# A nanobody against a Rhizobium HEPN domain protein

The target was the MAE-28990/MAE-18760-like HEPN domain-containing protein from Rhizobium.

Target sequence: MQPEVGPHPTLRDLASEIGTVQVYWSYLEAEMRRQLLEGDDRQPDRTPVVYRWRTFIRRALDPATCEELTERLDGIARWRNLLAHGIRSTSANPWQEASAFVECAGFDGVIHRLSIGEIRSLAEEIDRFRRVIRR

Starting nanobody, numbered sequentially rather than by an antibody scheme: EVQLVESGGGLVQPGGSLRLSCVGSGRISRILSYGWYRQAPGQEPEFLARISINGYTAYADSVKGRFTISRDLAKSTVYLQMDYLKPEDTAVYYCNARFFDLRDDAWGQGTQVTVSS

Co-folded model of the target and the binder:
Amino acid sequence: MQPEVGPHPTLRDLASEIGTVQVYWSYLEAEMRRQLLEGDDRQPDRTPVVYRWRTFIRRALDPATCEELTERLDGIARWRNLLAHGIRSTSANPWQEASAFVECAGFDGVIHRLSIGEIRSLAEEIDRFRRVIRR
Amino acid sequence: EVQLVESGGGLVQPGGSLRLSCVGSGRISRILSYGWYRQAPGQEPEFLARISINGYTAYADSVKGRFTISRDLAKSTVYLQMDYLKPEDTAVYYCNARFFDLRDDAWGQGTQVTVSS
Repeated sequence: MQPEVGPHPTLRDLASEIGTVQVYWSYLEAEMRRQLLEGDDRQPDRTPVVYRWRTFIRRALDPATCEELTERLDGIARWRNLLAHGIRSTSANPWQEASAFVECAGFDGVIHRLSIGEIRSLAEEIDRFRRVIRR
Repeated sequence: EVQLVESGGGLVQPGGSLRLSCVGSGRISRILSYGWYRQAPGQEPEFLARISINGYTAYADSVKGRFTISRDLAKSTVYLQMDYLKPEDTAVYYCNARFFDLRDDAWGQGTQVTVSS
């Protein structure tokens, strides 16, 4: 994939990249559900799939592999949650910058300003993680 | 606990070139992006360039076409190639790293670039 060289992305471009994060997150959850079904996991529907999957891999995998996967998952989950629930403002086509960005924060109030390229890289990392756990 | 160390600053004549380097050490896994900023005395810091871990770049309009950000993942190093330097490029240049997790950004201590006859 070639790096994007767009001088003035639109708000629609920014929304598209955020939406791609959500789509890839949904694919990750679908893979987790598939693995839970193969493991005969019948936990209640209200339990979040990611929580059930963490419990499942503690039983299925050696501790070192489980720790590595959990650290990667926690990292991408925090950014995805901020983009899903914490957006405070968006700016597209900023006059002084070559990229669009979002500002987001969680309950701690710390503001994070993410460029469109960073959001794209997060989406790619989520999908890469899905491929890792499919093996 | 990432440490960033810039190098390559110095005195250069107008029209000249410099290449800044920033070497990361410590807990450098899980990098989302690297960035370069500069600050002249009495001014707010100015964003210059950013490169995500997957290679997506962004530039400020003021430096587009003259500055190029790149990285070498094997060396944990990010570079800023600065061409056609002007006196108004005189500033302290800072390297920045951002992580996939919610750690605060890491910053270097800065390297001085002076463009003067």

All structures and binding effects described here were predicted by computation, not measured in a laboratory.

## Trial 1: T57Y

Thr57, in the binder's CDR2, had no steady contact with the target. With T57Y, predicted binding went down against the starting design, which remained the running best. The tyrosine reached target Glu4, while binder Arg30 lost its salt bridge to target Glu125. The new contact apparently offered little in return.

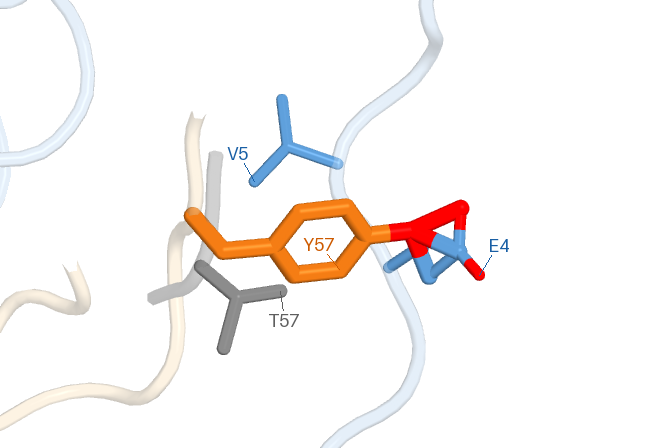
T57Y near target Glu4 and Val5, with the old side chain gray, the new one orange and target residues blue. Throughout, dashed lines are the polar contacts of just the one model drawn; only those that persist from model to model count as bonds in the text.

## Trial 2: Y59G

Binder Tyr59, also in CDR2, only grazed target Ala98. Y59G was predicted to bind better and became the running best. The glycine barely reached target Glu97 and Ala98, and binder Leu102 picked up target Asp74. Removing the ring may have let the binder settle differently, but the local contacts do not explain the gain.

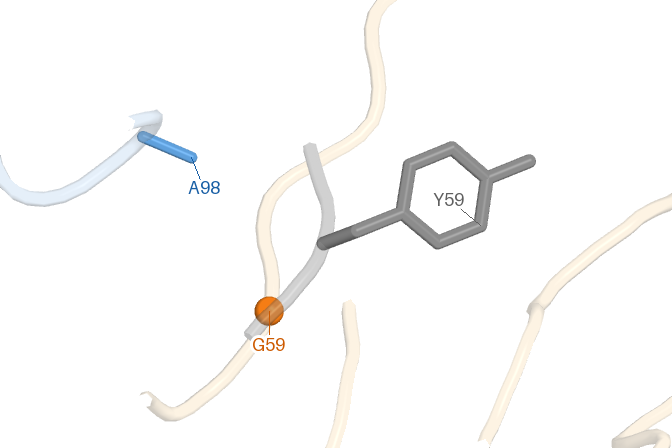
Y59G beside target Ala98.

## Trial 3: N54D

Asn54, in the binder's CDR2, hydrogen-bonded to target Ser121 and Glu124. Adding N54D was expected to tighten binding, and it was carried forward. The aspartate lay against target Gly117 and formed a salt bridge with Arg120, while binder Tyr56 gained target Pro9 and Ser115. The new charge pair probably outweighed the loss of another, between binder Arg50 and target Glu118.

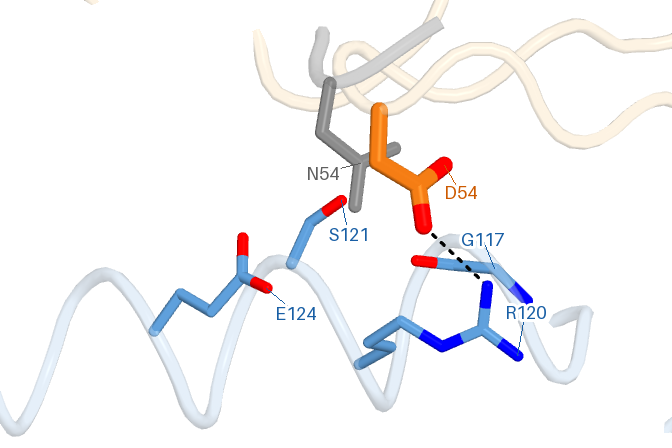
N54D with target Gly117, Arg120, Ser121 and Glu124.

## Trial 4: F99L

Phe99, in the binder's CDR3, hydrogen-bonded through its backbone to target Trp79. F99L lowered predicted binding relative to the running best and was dropped. That bond survived, but binder Asp101 lost its backbone bond to target Arg78, and binder Leu102 left target Asp74. The aromatic ring may have helped shape the loop.

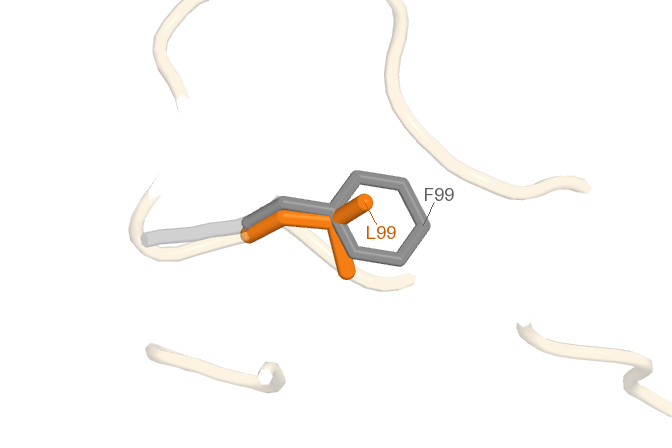
F99L, with no target residue close enough to draw.

## Trial 5: D54Y

Binder Asp54 touched target Gly117 and paired with Arg120. Against the running best, D54Y was a worse binder in the prediction and was discarded. The pose shifted, and the tyrosine spread over target Ser121, Glu124, Glu125 and Arg128, hydrogen-bonding to the last two. The broader contact apparently could not replace the bridge to Arg120.

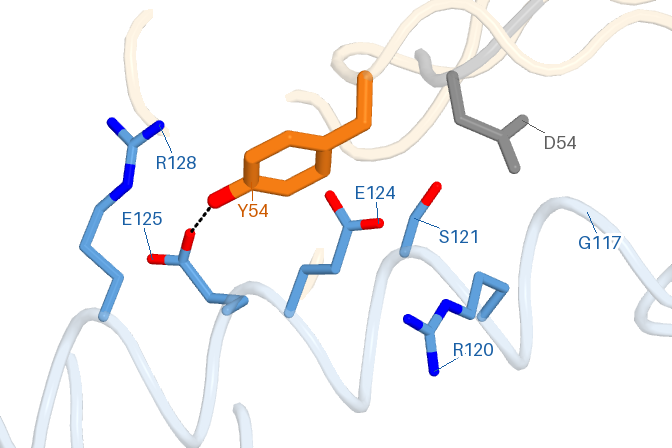
D54Y with target Gly117, Arg120, Ser121, Glu124, Glu125 and Arg128.

## Trial 6: S52A

Ser52, in the binder's CDR2, rested against target Gly117 and Glu118. Adding S52A strengthened modelled binding, giving a new running best. Alanine kept both contacts, and binder Tyr56 gained hydrogen bonds to the backbone of target Ser99 and Ala100. A hydroxyl is costly to bury without a partner, so a methyl group may have suited this close approach better.

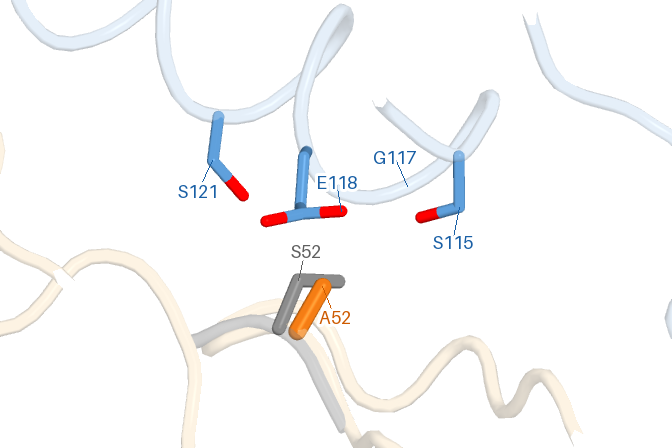
S52A with target Ser115, Gly117, Glu118 and Ser121.

## Trial 7: D101L

Asp101, in the binder's CDR3, sat against the like-charged target Glu71 and made a backbone hydrogen bond to target Arg78. With D101L, predicted binding fell far below the running best, and the mutation was dropped. The variant could not be placed reliably on the target. Despite the apparent repulsion, the aspartate may have supported the loop's conformation or suited its polar surroundings.

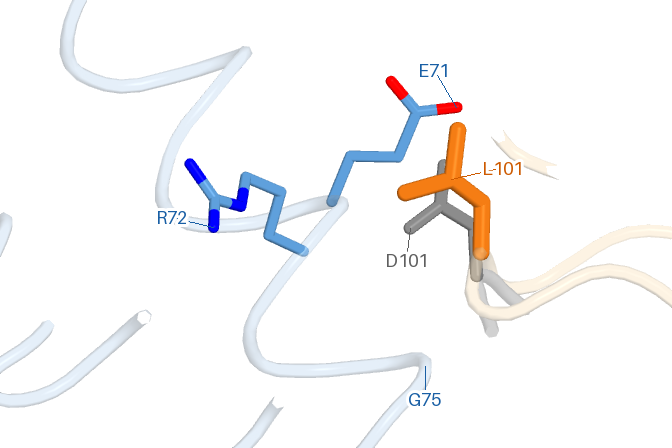
D101L near target Glu71, Arg72 and Gly75.

## Trial 8: R103H

Binder Arg103, further along CDR3, formed a salt bridge with target Glu71. R103H was predicted to be worse than the running best and was not kept. Histidine hydrogen-bonded to target Arg78 instead, and binder Asp101 lost its contacts with Glu71 and Arg78. A shorter, mostly neutral side chain probably complemented the nearby acidic groups less well.

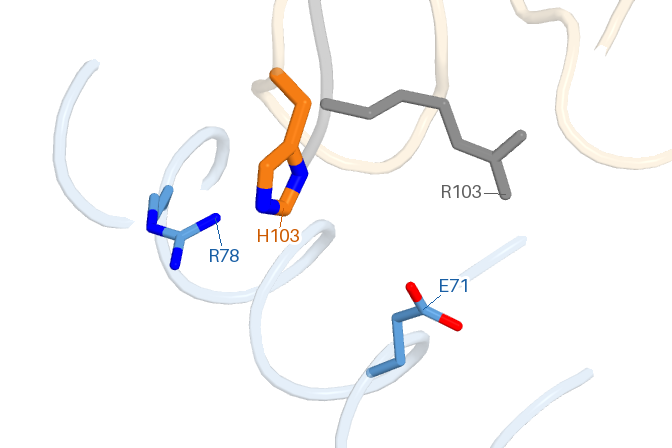
R103H with target Glu71 and Arg78.

## Trial 9: D54S

Binder Asp54 still lay against target Gly117 and bridged to Arg120. Introducing D54S was expected to make binding much weaker, so the aspartate stayed. Serine hydrogen-bonded to target Ser121, and binder Tyr56 lost its bonds to the target backbone. As with tyrosine, neutral hydrogen bonds seemed a poor substitute for the charge pair.

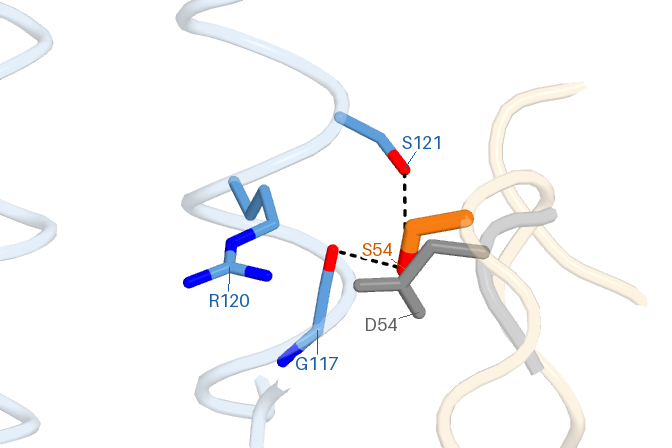
D54S with target Gly117, Arg120 and Ser121.

## Trial 10: R98W

Arg98, in the binder's CDR3, touched target Trp79, hydrogen-bonded to the backbone of Arg113 and formed a salt bridge with Glu118. R98W sent predicted binding sharply down from the running best and was discarded. No dependable pose emerged. A rigid, uncharged indole presumably could not reproduce arginine's combination of reach, hydrogen bonding and charge.

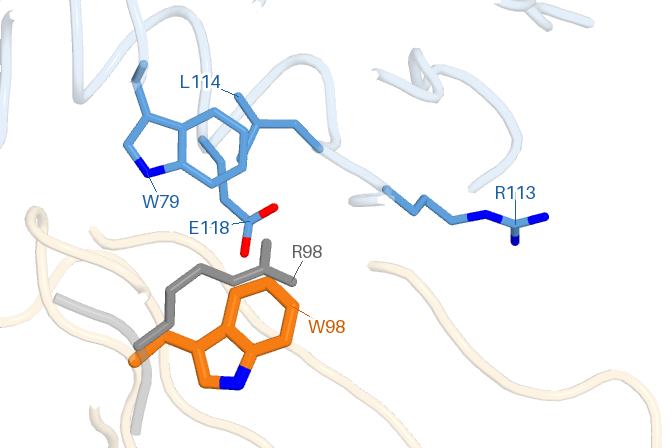
R98W with target Trp79, Arg113, Leu114 and Glu118.

## Trial 11: L102P

Leu102, in the binder's CDR3, leaned on target Asp74 and Arg78. Compared with the running best, L102P was predicted to bind better, and it took over. Proline nestled against target Arg78, Trp79 and Leu82, binder Arg98 regained target Leu114, and binder Arg30 let go of target Arg72 and Glu125. The compact ring probably fitted this largely hydrophobic patch and may also have stiffened the loop.

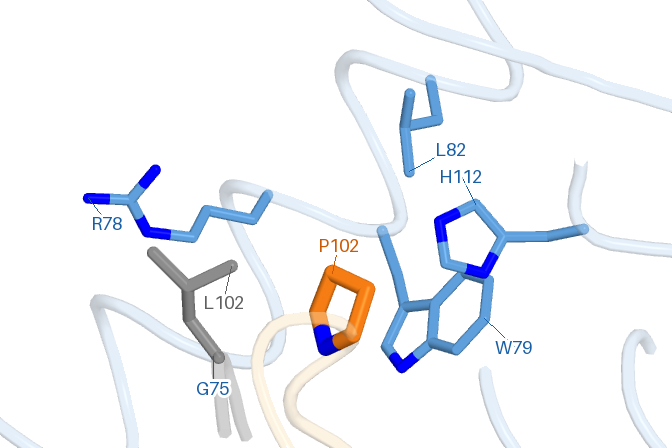
L102P with target Gly75, Arg78, Trp79, Leu82 and His112, the old binder laid onto the new pose.

## Trial 12: F100V

Phe100, in the binder's CDR3, packed against target Leu122 and Glu125 and shared a main-chain hydrogen bond with Ile76. Adding F100V was expected to weaken binding greatly, and it was set aside. Valine kept the Ile76 bond and the Glu125 contact and added a backbone bond to target Trp79, but no longer reached Leu122. It was probably too short to fill the ring's space.

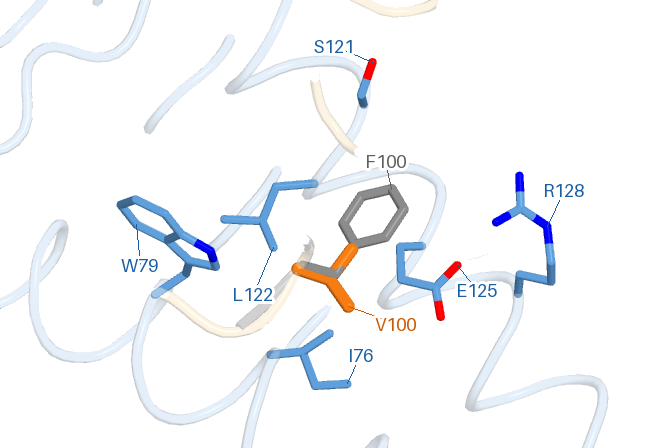
F100V with target Ile76, Trp79, Ser121, Leu122, Glu125 and Arg128.

## Trial 13: D54Q

Besides its contacts with target Gly117 and Arg120, binder Asp54 now had a backbone bond to target Ser121. With D54Q, computed binding was down on the running best, which stood. Glutamine hydrogen-bonded to Ser121 and the Gly117 backbone but could form no salt bridge. Aspartate had now outdone asparagine, tyrosine, serine and glutamine, pointing to its charge as the useful feature.

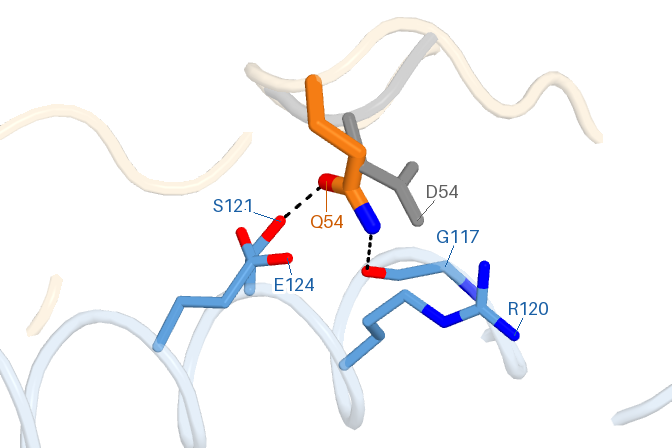
D54Q with target Gly117, Arg120, Ser121 and Glu124.

## Trial 14: I53A

Ile53, in the binder's CDR2, just brushed target Ser121. I53A was predicted to be roughly equivalent to the running best and was not adopted. Alanine made the same marginal contact, suggesting that the larger side chain contributed little to the interface.

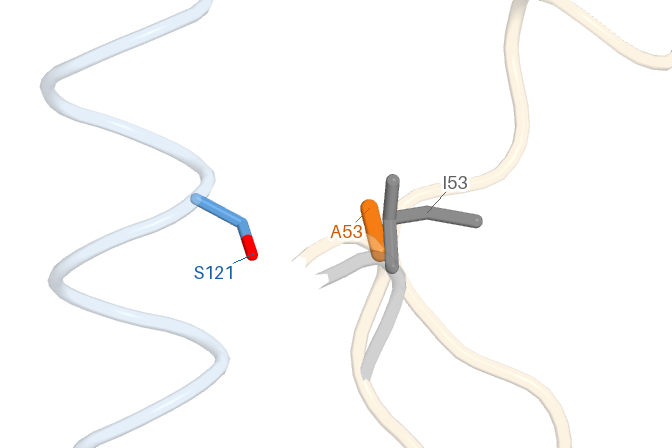
I53A beside target Ser121.

## Trial 15: S33I

Ser33, in the binder's CDR1, sat against target Glu118 and hydrogen-bonded to it. Adding S33I made modelled binding far weaker, and the serine was retained. The prediction settled on no convincing pose. Isoleucine would both remove the hydroxyl and crowd the carboxylate with hydrocarbon, either of which could explain the loss.

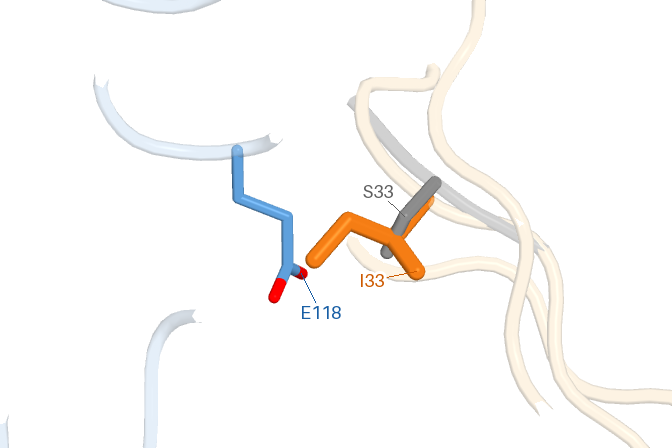
S33I beside target Glu118, the variant laid onto the earlier design's pose.

## Trial 16: F100T

Binder Phe100 still held target Leu122 and Glu125 with its ring and Ile76 with its backbone. F100T brought predicted binding down against the running best and was dropped. Like valine, threonine kept Ile76 and Glu125 but lost Leu122, again suggesting a need for bulk. The contacts do not show why it cost less than valine.

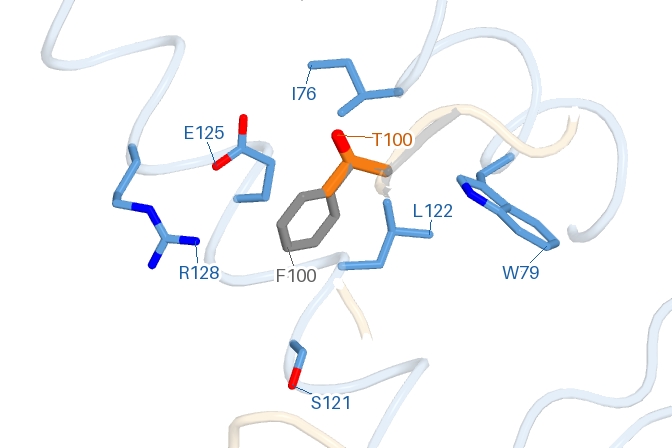
F100T with target Ile76, Trp79, Ser121, Leu122, Glu125 and Arg128.

## Trial 17: R27E

Arg27, in the binder's CDR1, formed a salt bridge with target Glu71. R27E was predicted to be far worse than the running best and was discarded. The glutamate found no steady partner, and its negative charge was probably unwelcome near Glu71.

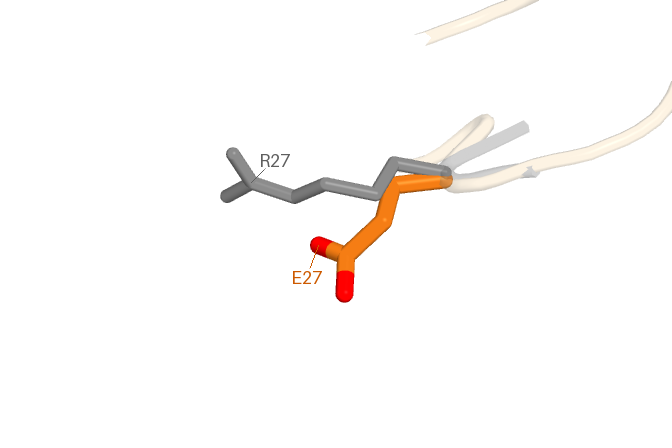
R27E, the old binder laid onto the new pose, with no target residue close enough to draw.

## Trial 18: R27K

Binder Arg27 still paired with target Glu71. Adding R27K was expected to make little difference to binding, and the running best was unchanged. Lysine also lacked a steady contact, so the sign of the charge apparently mattered more than the particular salt bridge.

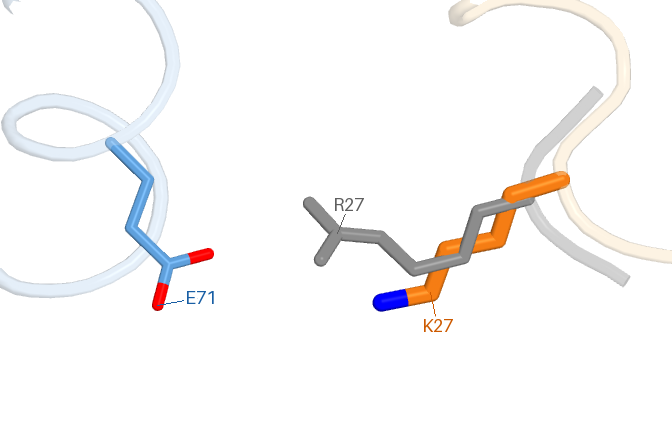
R27K near target Glu71.

## The final design

The best design combined Y59G, N54D, S52A and L102P. It was predicted to bind far better than the starting nanobody, with a confidently modelled interface.

Final sequence: EVQLVESGGGLVQPGGSLRLSCVGSGRISRILSYGWYRQAPGQEPEFLARIAIDGYTAGADSVKGRFTISRDLAKSTVYLQMDYLKPEDTAVYYCNARFFDPRDDAWGQGTQVTVSS

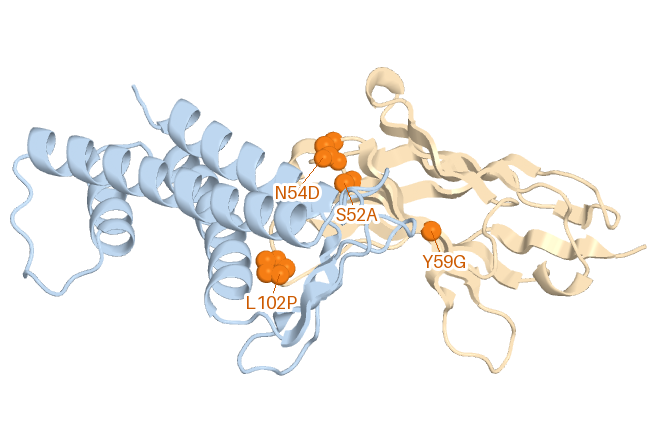
The final complex, target pale blue and binder pale orange, with side chains that differ from the start as orange spheres.

## What this target wants

The predictions favor a binder that engages the helical surfaces around target Trp79 and Glu118. At Glu118, they favor the binder's small, hydrogen-bonding Ser33 and long, positive Arg98. Close by, binder position 52 did better as alanine against target Gly117, and position 54 did best with an aspartate facing target Arg120.

In CDR3, the predictions favor phenylalanine at 99 and 100, the latter reaching target Leu122, and proline at 102 against target Trp79 and Leu82. They also favor keeping binder Asp101 and Arg103, although their final contacts, with target Gly75 and Arg78 respectively, do not explain why. Binder position 27, near target Glu71, accepted either arginine or lysine. At the margins, binder position 53 tolerated alanine and 59 did better as glycine.

The changes to avoid, on these predictions, are bulky hydrophobic replacements at binder positions 33, 98 and 101, small side chains at 100, neutral ones at 54 and a negative charge at 27. Reaching for extra contacts with tyrosine at 54 or 57 was not rewarded either.